# Side-chain substitutions in a minibinder against Aphrodita nerve myoglobin

## The starting design

The starting design was a helical minibinder of 66 residues, modelled against nerve myoglobin from Aphrodita.

Target sequence: MAGLSGADIAVIRSTWAKVQGSGSATDIGRSIFIKFFELDPAAQNEFPCKGESLAALKTNVLLGQHGAKFMEYITTAVNGLDDYAGKAHGPLTELGSRHKTRGTTPANFGKAGEALLAILASVVGGDFTPAAKDAWTKVYNTISSTMQAAL

Starting binder sequence: SESPYEGLSEEEKDNLYIQLYRLMNLAMIANDKEGFKDYFEQAKPLLSEDQAEFLQEVMEEFQAQQ

Modelled complex:
């Protein structure tokens, strides 16, 4: 994994566990997508929830299902940080290849990363130190690069 | 391809889709598998391939629960 130390992996896993313990994957994943659409309103048009207000999305079960799937991919990446090539690269490459028909751009991946970091900061609080933020930025950049290379 | 809704304006199609999307959400809340499938099939002509593929995956997972 590009530039990840053992300390980076440890802090990513501890902060992710805190996120997973804070609520359901459905609720957390939904909040990430709502934040993404706040940062990139045009991205919402590529989703089945096109036309819904952000307020209405707070209780949207279909967006919650999409969010839970996103959480599953992040969890797969986090669990595979010690052997990214063997555990995470394949599943993320497959996910990236599916996005090639959805019109996803590098800018969309960047805004999704900003949304993920914002939710991490909110949920984790004080444990989301500068070191944790730096580690998560590295992980997300690698996930994003893996998916974009498959496009 | 050819939509059964070709006689509708874009605004009318947008309104119809929003209603069907909300009915799909309500069907899922109510654990109404048949209702969800019916609304999805009606919504398909109003969706891109990617949007429809996502909802198809959600429907299949929903139908398989129990």

The binder's first helix lay along the target's loop residues Pro48 to Glu52 and reached Asn60, Val61 and Leu62, with binder Tyr21 bridging the two stretches. Its third helix ran past target Pro48, Gln65, His66, Lys69 and Arg102, while Phe36 of its second helix touched target Leu62. All structures and binding effects described here were predicted from computer models of the interface, not measured.

## Tryptophan at 51

Tryptophan in place of Gln51, in the third helix, was predicted to strengthen binding. The glutamine had hydrogen-bonded to the target's Asn45 backbone and lain against Glu46, Phe47, Pro48 and Lys50. The indole bonded to the Glu46 backbone instead, kept Phe47 and Pro48, and reached His66 and Arg102, suggesting that a broad ring with a hydrogen-bond donor suited this site. This mutant became the parent sequence.

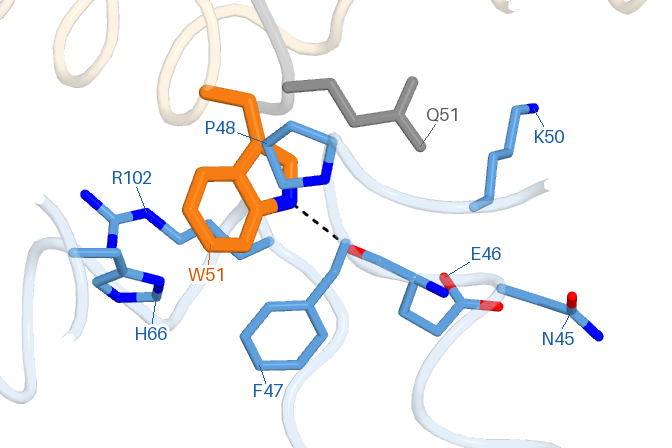
Tryptophan (orange) in place of Gln51 (gray), with target residues in blue, including Glu46, Phe47, Pro48, His66 and Arg102. Each close-up shows one of several predicted models, with close polar atoms joined by dashes; the text counts only contacts that most of the models share.

## Tyrosine at 28

With tyrosine in place of Met28, predicted affinity was essentially unchanged. The methionine, in the first helix, had touched target Val61 and Leu62, whereas the ring met only Val61. The Leu62 contact seemed dispensable, and the parent sequence was kept.

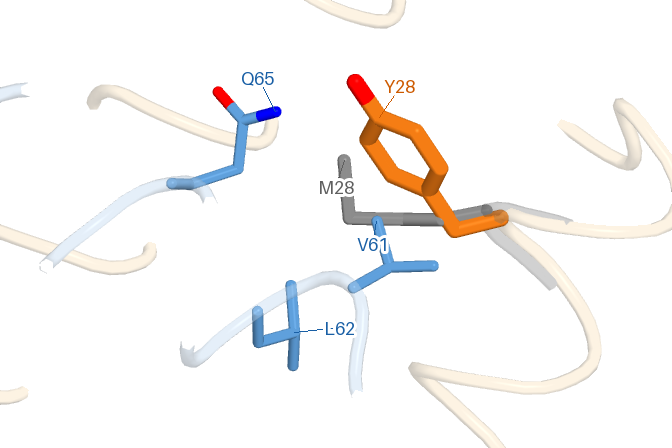
Tyrosine in place of Met28, beside target Val61 and Leu62.

## Alanine at 21

Alanine in place of Tyr21 came out far behind in the prediction. The tyrosine had rested against target Pro48, Cys49, Glu52, Asn60 and Leu62 and hydrogen-bonded to Asn60; a methyl group merely grazed Pro48. This lone substitution marked the tyrosine as a likely anchor.

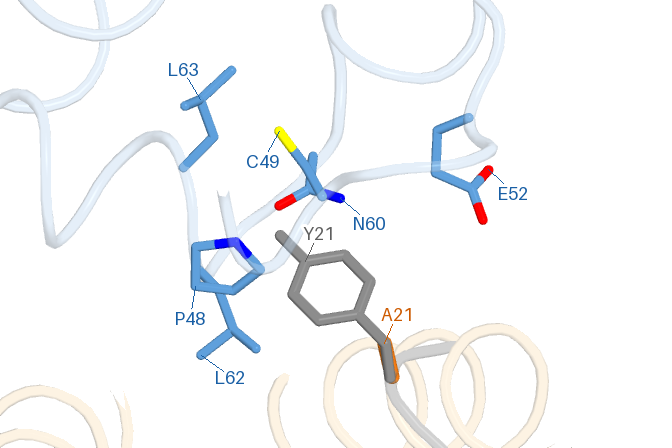
Alanine in place of Tyr21, among target Pro48, Cys49, Glu52, Asn60 and Leu62.

## Lysine at 21, threonine at 54

The modelled interaction got much weaker with lysine in place of Tyr21 and threonine in place of Phe54. The lysine formed a salt bridge with target Glu52 but reproduced none of the ring's packing. The threonine, in the third helix, touched target Leu62 and Gln65 as well as the phenylalanine's partner, His66. The binder also shifted on the target, so neither substitution could be blamed alone.

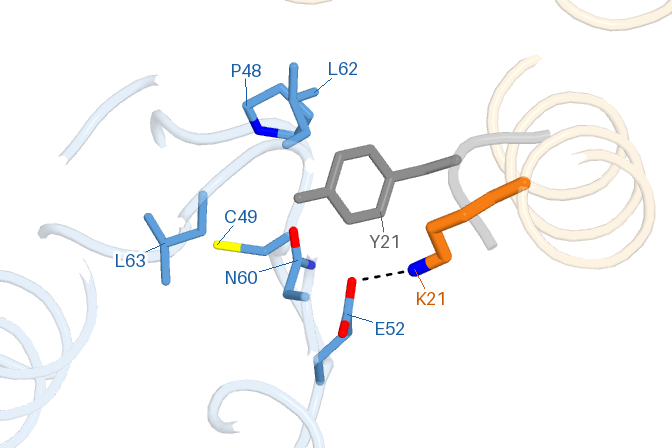
Lysine in place of Tyr21, near target Pro48, Glu52 and Asn60.

## Glutamine at 22

Glutamine in place of Arg22 left predicted affinity about level. This first-helix residue still lay against target Glu52, with a hydrogen bond replacing the salt bridge, so a positive charge appeared unnecessary. The substitution was not carried forward.

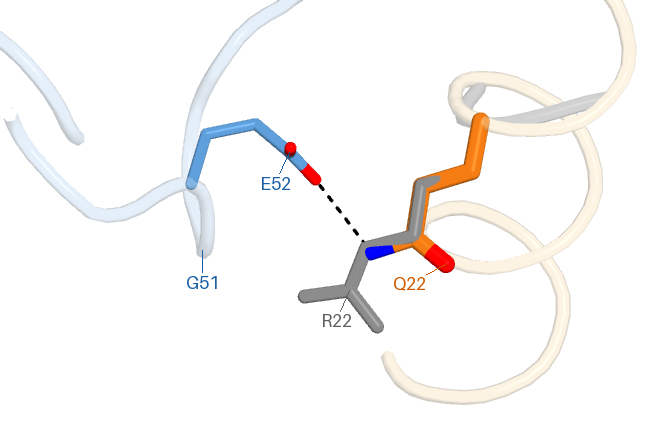
Glutamine in place of Arg22, beside target Gly51 and Glu52.

## Glutamate at 24, leucine at 57

Glutamate in place of Met24, together with leucine in place of Glu57, was predicted to impair binding severely. The original residues had only brushed target Leu62 and Lys69, respectively. The mutant could not be placed reliably on the target, leaving no contacts to explain the result, although a carboxylate beside a leucine may have been costly.

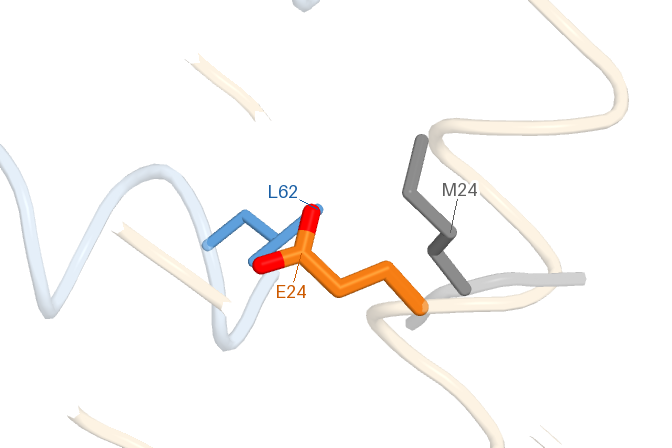
Glutamate in place of Met24, near target Leu62, with the mutant laid onto the parent's pose.

## Histidine at 21, tryptophan at 24

Predicted affinity was far lower with histidine in place of Tyr21 and tryptophan in place of Met24. The histidine kept much of the tyrosine's packing and its bond to target Asn60, but fell short of Leu62. The tryptophan settled against that leucine, while binder Asn25 and Met28 lost hold of it. A smaller anchor, a bulkier neighbour or both could have been responsible.

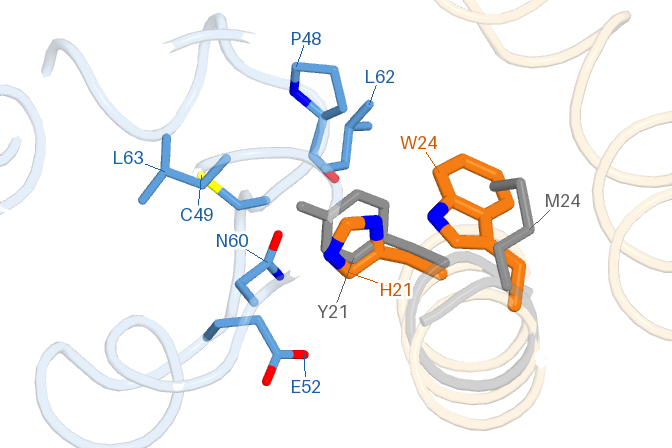
Histidine in place of Tyr21 and tryptophan in place of Met24, near target Pro48, Asn60 and Leu62.

## Arginine at 17, alanine at 25, glutamate at 54

A mutant with arginine in place of Tyr17, alanine in place of Asn25 and glutamate in place of Phe54 roughly tied with the parent sequence in the prediction. The arginine preserved the tyrosine's bond to the target's Pro48 backbone, but not its contact with Lys50. The alanine gave up backbone hydrogen bonds to target Val61 and Leu62. The glutamate added a hydrogen bond to target His66 and a salt bridge with Arg102. Gains may have offset losses, and the parent sequence stayed.

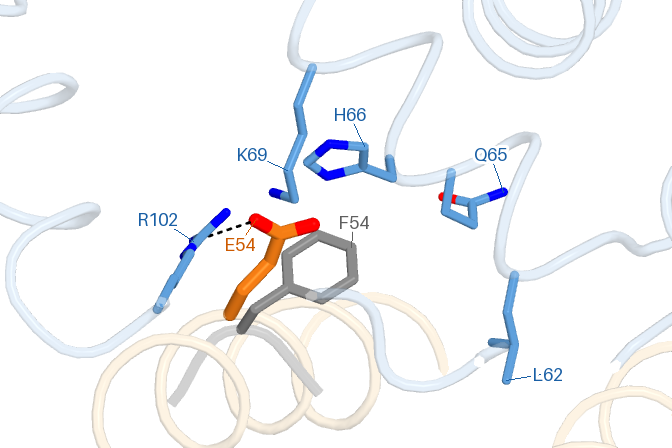
Glutamate in place of Phe54, near target His66, Lys69 and Arg102.

## Glutamate at 22, aspartate at 25

Glutamate in place of Arg22 and aspartate in place of Asn25 were together predicted to weaken binding greatly. The salt bridge with target Glu52 gave way to a close pair of like charges. The aspartate kept the bonds to the target's Val61 and Leu62 backbone, but brought a charge beside those nonpolar residues. Repulsion was a plausible cause, though it was not isolated.

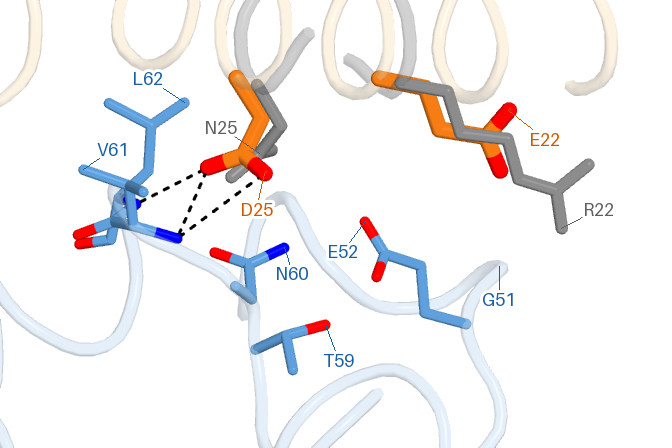
Glutamate in place of Arg22 and aspartate in place of Asn25, near target Glu52, Val61 and Leu62.

## Histidine at 21, glutamate at 50, lysine at 55

The combination of histidine in place of Tyr21, glutamate in place of Asp50 and lysine in place of Leu55 fell far behind in the prediction. It removed the anchoring tyrosine, lengthened a residue that had hydrogen-bonded to target Thr101, and put a charge where leucine had met target Leu62. No dependable pose emerged, so the individual effects remained unknown.

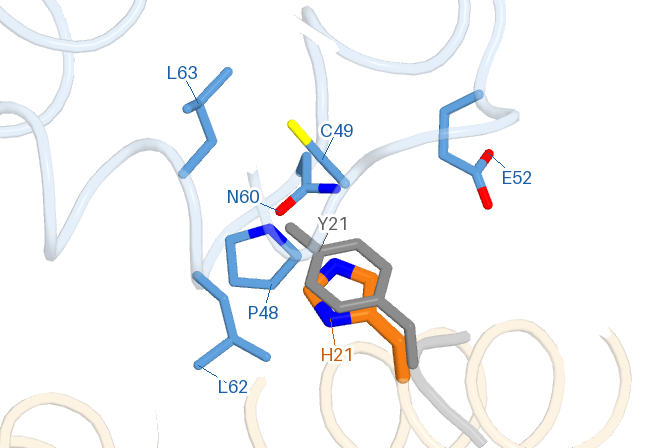
Histidine in place of Tyr21, with target Pro48, Asn60 and Leu62.

## Arginine at 21, histidine at 22, glutamine at 57

Arginine in place of Tyr21, histidine in place of Arg22 and glutamine in place of Glu57 made the modelled interaction much weaker. The new arginine took over the salt bridge with target Glu52 and bonded to the Pro48 and Lys50 backbone, but abandoned Asn60 and Leu62. Neither the histidine nor the glutamine made lasting contact. Polar bonds to the loop seemed a poor exchange for the tyrosine's fit.

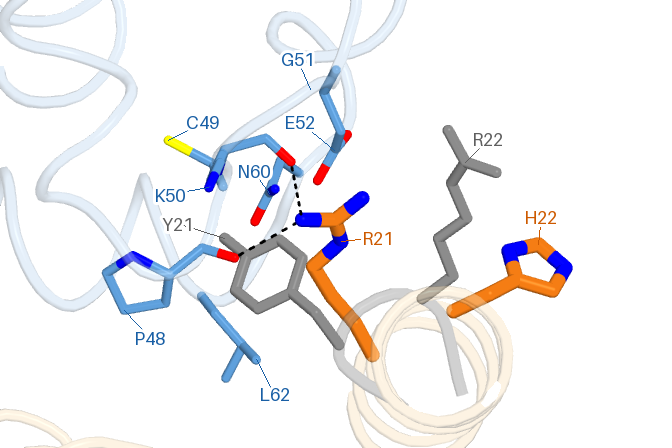
Arginine in place of Tyr21 and histidine in place of Arg22, near target Pro48, Lys50 and Glu52.

## Tyrosine at 28, alanine at 55, lysine at 61

Predicted affinity was lower for tyrosine in place of Met28, alanine in place of Leu55 and lysine in place of Glu61. The tyrosine again touched only target Val61, and the alanine no longer reached Leu62. The lysine forfeited a salt bridge with target Lys69, which binder Glu57 picked up. Because the tyrosine had been neutral alone, the two third-helix substitutions were the likelier causes.

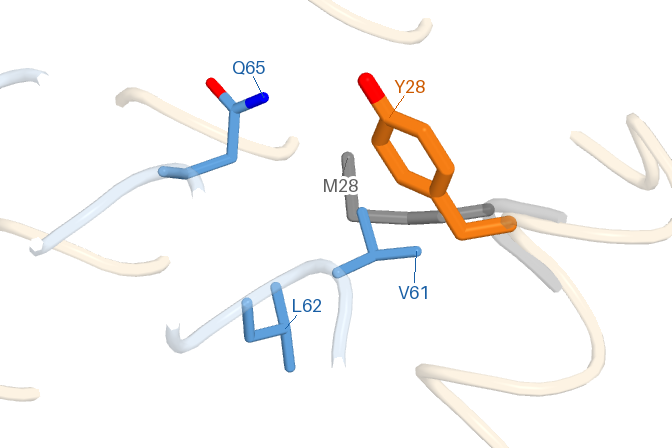
Tyrosine in place of Met28, with target Val61, Leu62 and Gln65.

## Phenylalanine at 51, asparagine at 54

With phenylalanine in place of Trp51 and asparagine in place of Phe54, predicted affinity dropped sharply. The smaller ring still met target Phe47 and Pro48, but could not hydrogen-bond to the Glu46 backbone and missed His66 and Arg102. The asparagine touched target Pro48 rather than His66. Both positions thus let go of that histidine, which may have contributed.

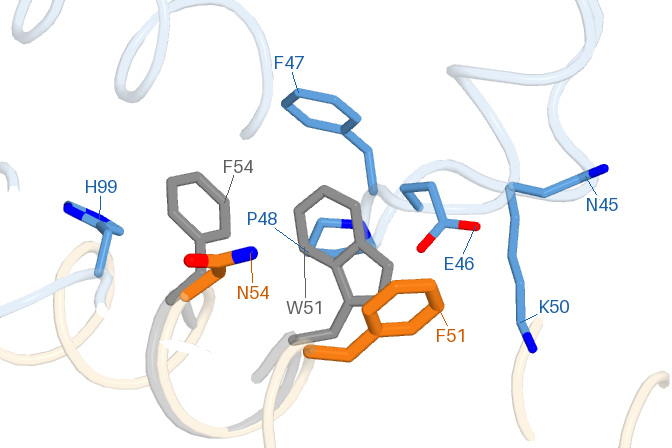
Phenylalanine in place of Trp51 and asparagine in place of Phe54, near target Glu46, Phe47 and Pro48, with the old binder laid onto the new pose.

## Glutamine at 17, lysine at 59

Glutamine in place of Tyr17, paired with lysine in place of Met59, came out ahead in the prediction. The glutamine kept the tyrosine's packing and backbone bond at target Pro48, and its amide hydrogen-bonded to Lys50, which the ring had simply leaned on. Position 59 made no persistent target contact before or after, although an indirect contribution could not be excluded. Both substitutions entered the parent sequence.

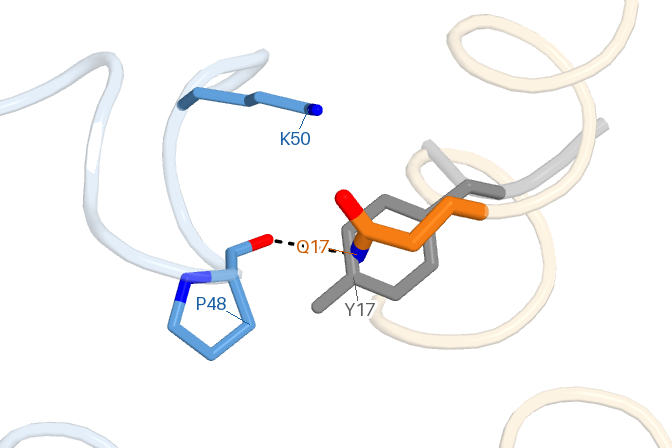
Glutamine in place of Tyr17, beside target Pro48 and Lys50.

## Glutamate at 14, valine at 24, methionine at 53

Glutamate in place of Asp14, valine in place of Met24 and methionine in place of Glu53 were predicted to impair binding. The longer acid preserved the salt bridge with target Lys50, the valine made firmer contact with Leu62, and the methionine lost a glancing contact with Arg98. These changes explained little, though binder Gln17 and Ile18 also disengaged from target Lys50, and binder Phe36 from target Leu62.

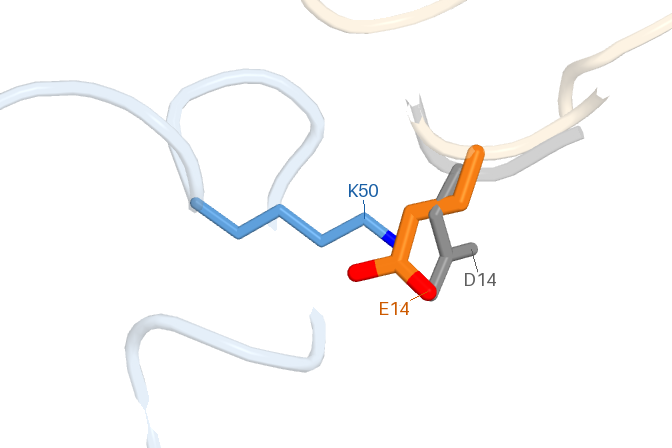
Glutamate in place of Asp14, beside target Lys50.

## Tyrosine at 28 and 50, histidine at 61

The modelled interaction got stronger with tyrosine in place of Met28, tyrosine in place of Asp50 and histidine in place of Glu61. Binder Tyr50 gave up the aspartate's salt bridge with target Arg102, but lay against His66, Arg98, His99 and Arg102 and hydrogen-bonded to His66, while its backbone bonded to Thr101. Binder Tyr28 touched target Val61 as before, and binder His61 lost the glutamate's faint contacts. A ring filling the space among histidines and arginines was the most plausible source of the gain, though it was never tested alone. All three substitutions were carried forward.

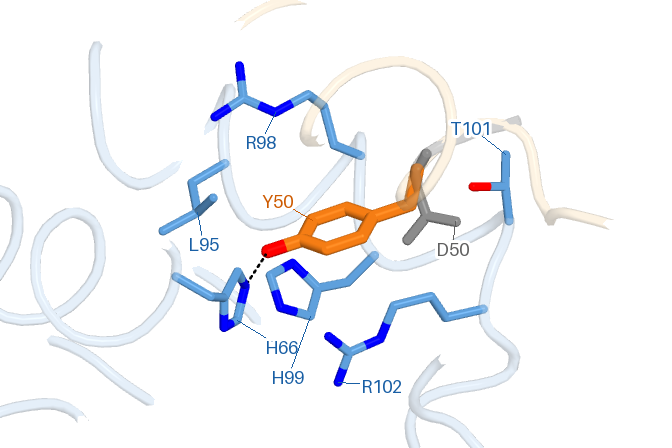
Tyrosine in place of Asp50, among target His66, Arg98, His99, Thr101 and Arg102.

## Threonine at 18, leucine at 21

Threonine in place of Ile18 and leucine in place of Tyr21 came out behind in the prediction. The isoleucine had rested on target Lys50 and Gly51, whereas the threonine only skimmed Gly51 and Glu52. The leucine retained target Pro48 but lost Cys49, Asn60 and Leu62, suggesting that hydrophobicity could not replace the tyrosine's reach and hydroxyl. The parent sequence was retained.

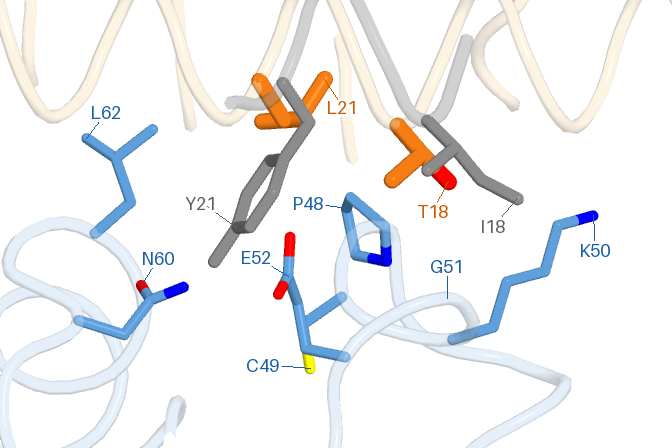
Threonine in place of Ile18 and leucine in place of Tyr21, near target Pro48, Lys50, Gly51 and Asn60.

## The resulting design

The best design carried Gln17, Tyr28, Tyr50, Trp51, Lys59 and His61. Its predicted affinity was far higher than that of the starting design, and its interface was modelled with confidence.

Final binder sequence: SESPYEGLSEEEKDNLQIQLYRLMNLAYIANDKEGFKDYFEQAKPLLSEYWAEFLQEVKEHFQAQQ

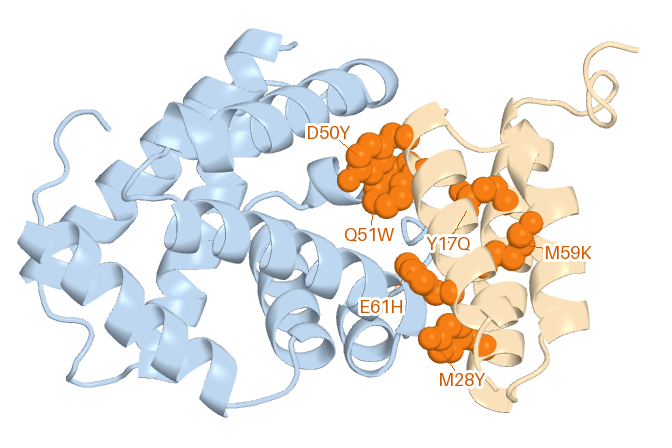
The final complex, with the target in pale blue, the binder in pale orange and side chains differing from the start as orange spheres.

## What the target asks of a binder

The predictions favored large aromatic side chains able to hydrogen-bond at three binder positions. Tyr21 spanned target Pro48, Asn60 and Leu62, and every mutant lacking it fared worse. Trp51 linked the target's Glu46 backbone and Pro48 to His66 and Arg102. Tyr50, supported only in combination, sat among target His66, Arg98, His99 and Arg102.

Around these anchors, the favored designs offered an acid at 14 and a hydrogen-bonding residue at 17 to the target's Pro48 to Lys50 stretch, arginine or glutamine at 22 to target Glu52, and leucine at 55 to target Leu62. Position 28 accepted methionine or tyrosine.

The clearest change to avoid was replacing Tyr21, even with a residue that gained a salt bridge. On evidence from combined substitutions, the predictions also disfavored acids facing target Glu52, charges beside target Val61 and Leu62, and smaller side chains at binder positions 18, 51 and 55.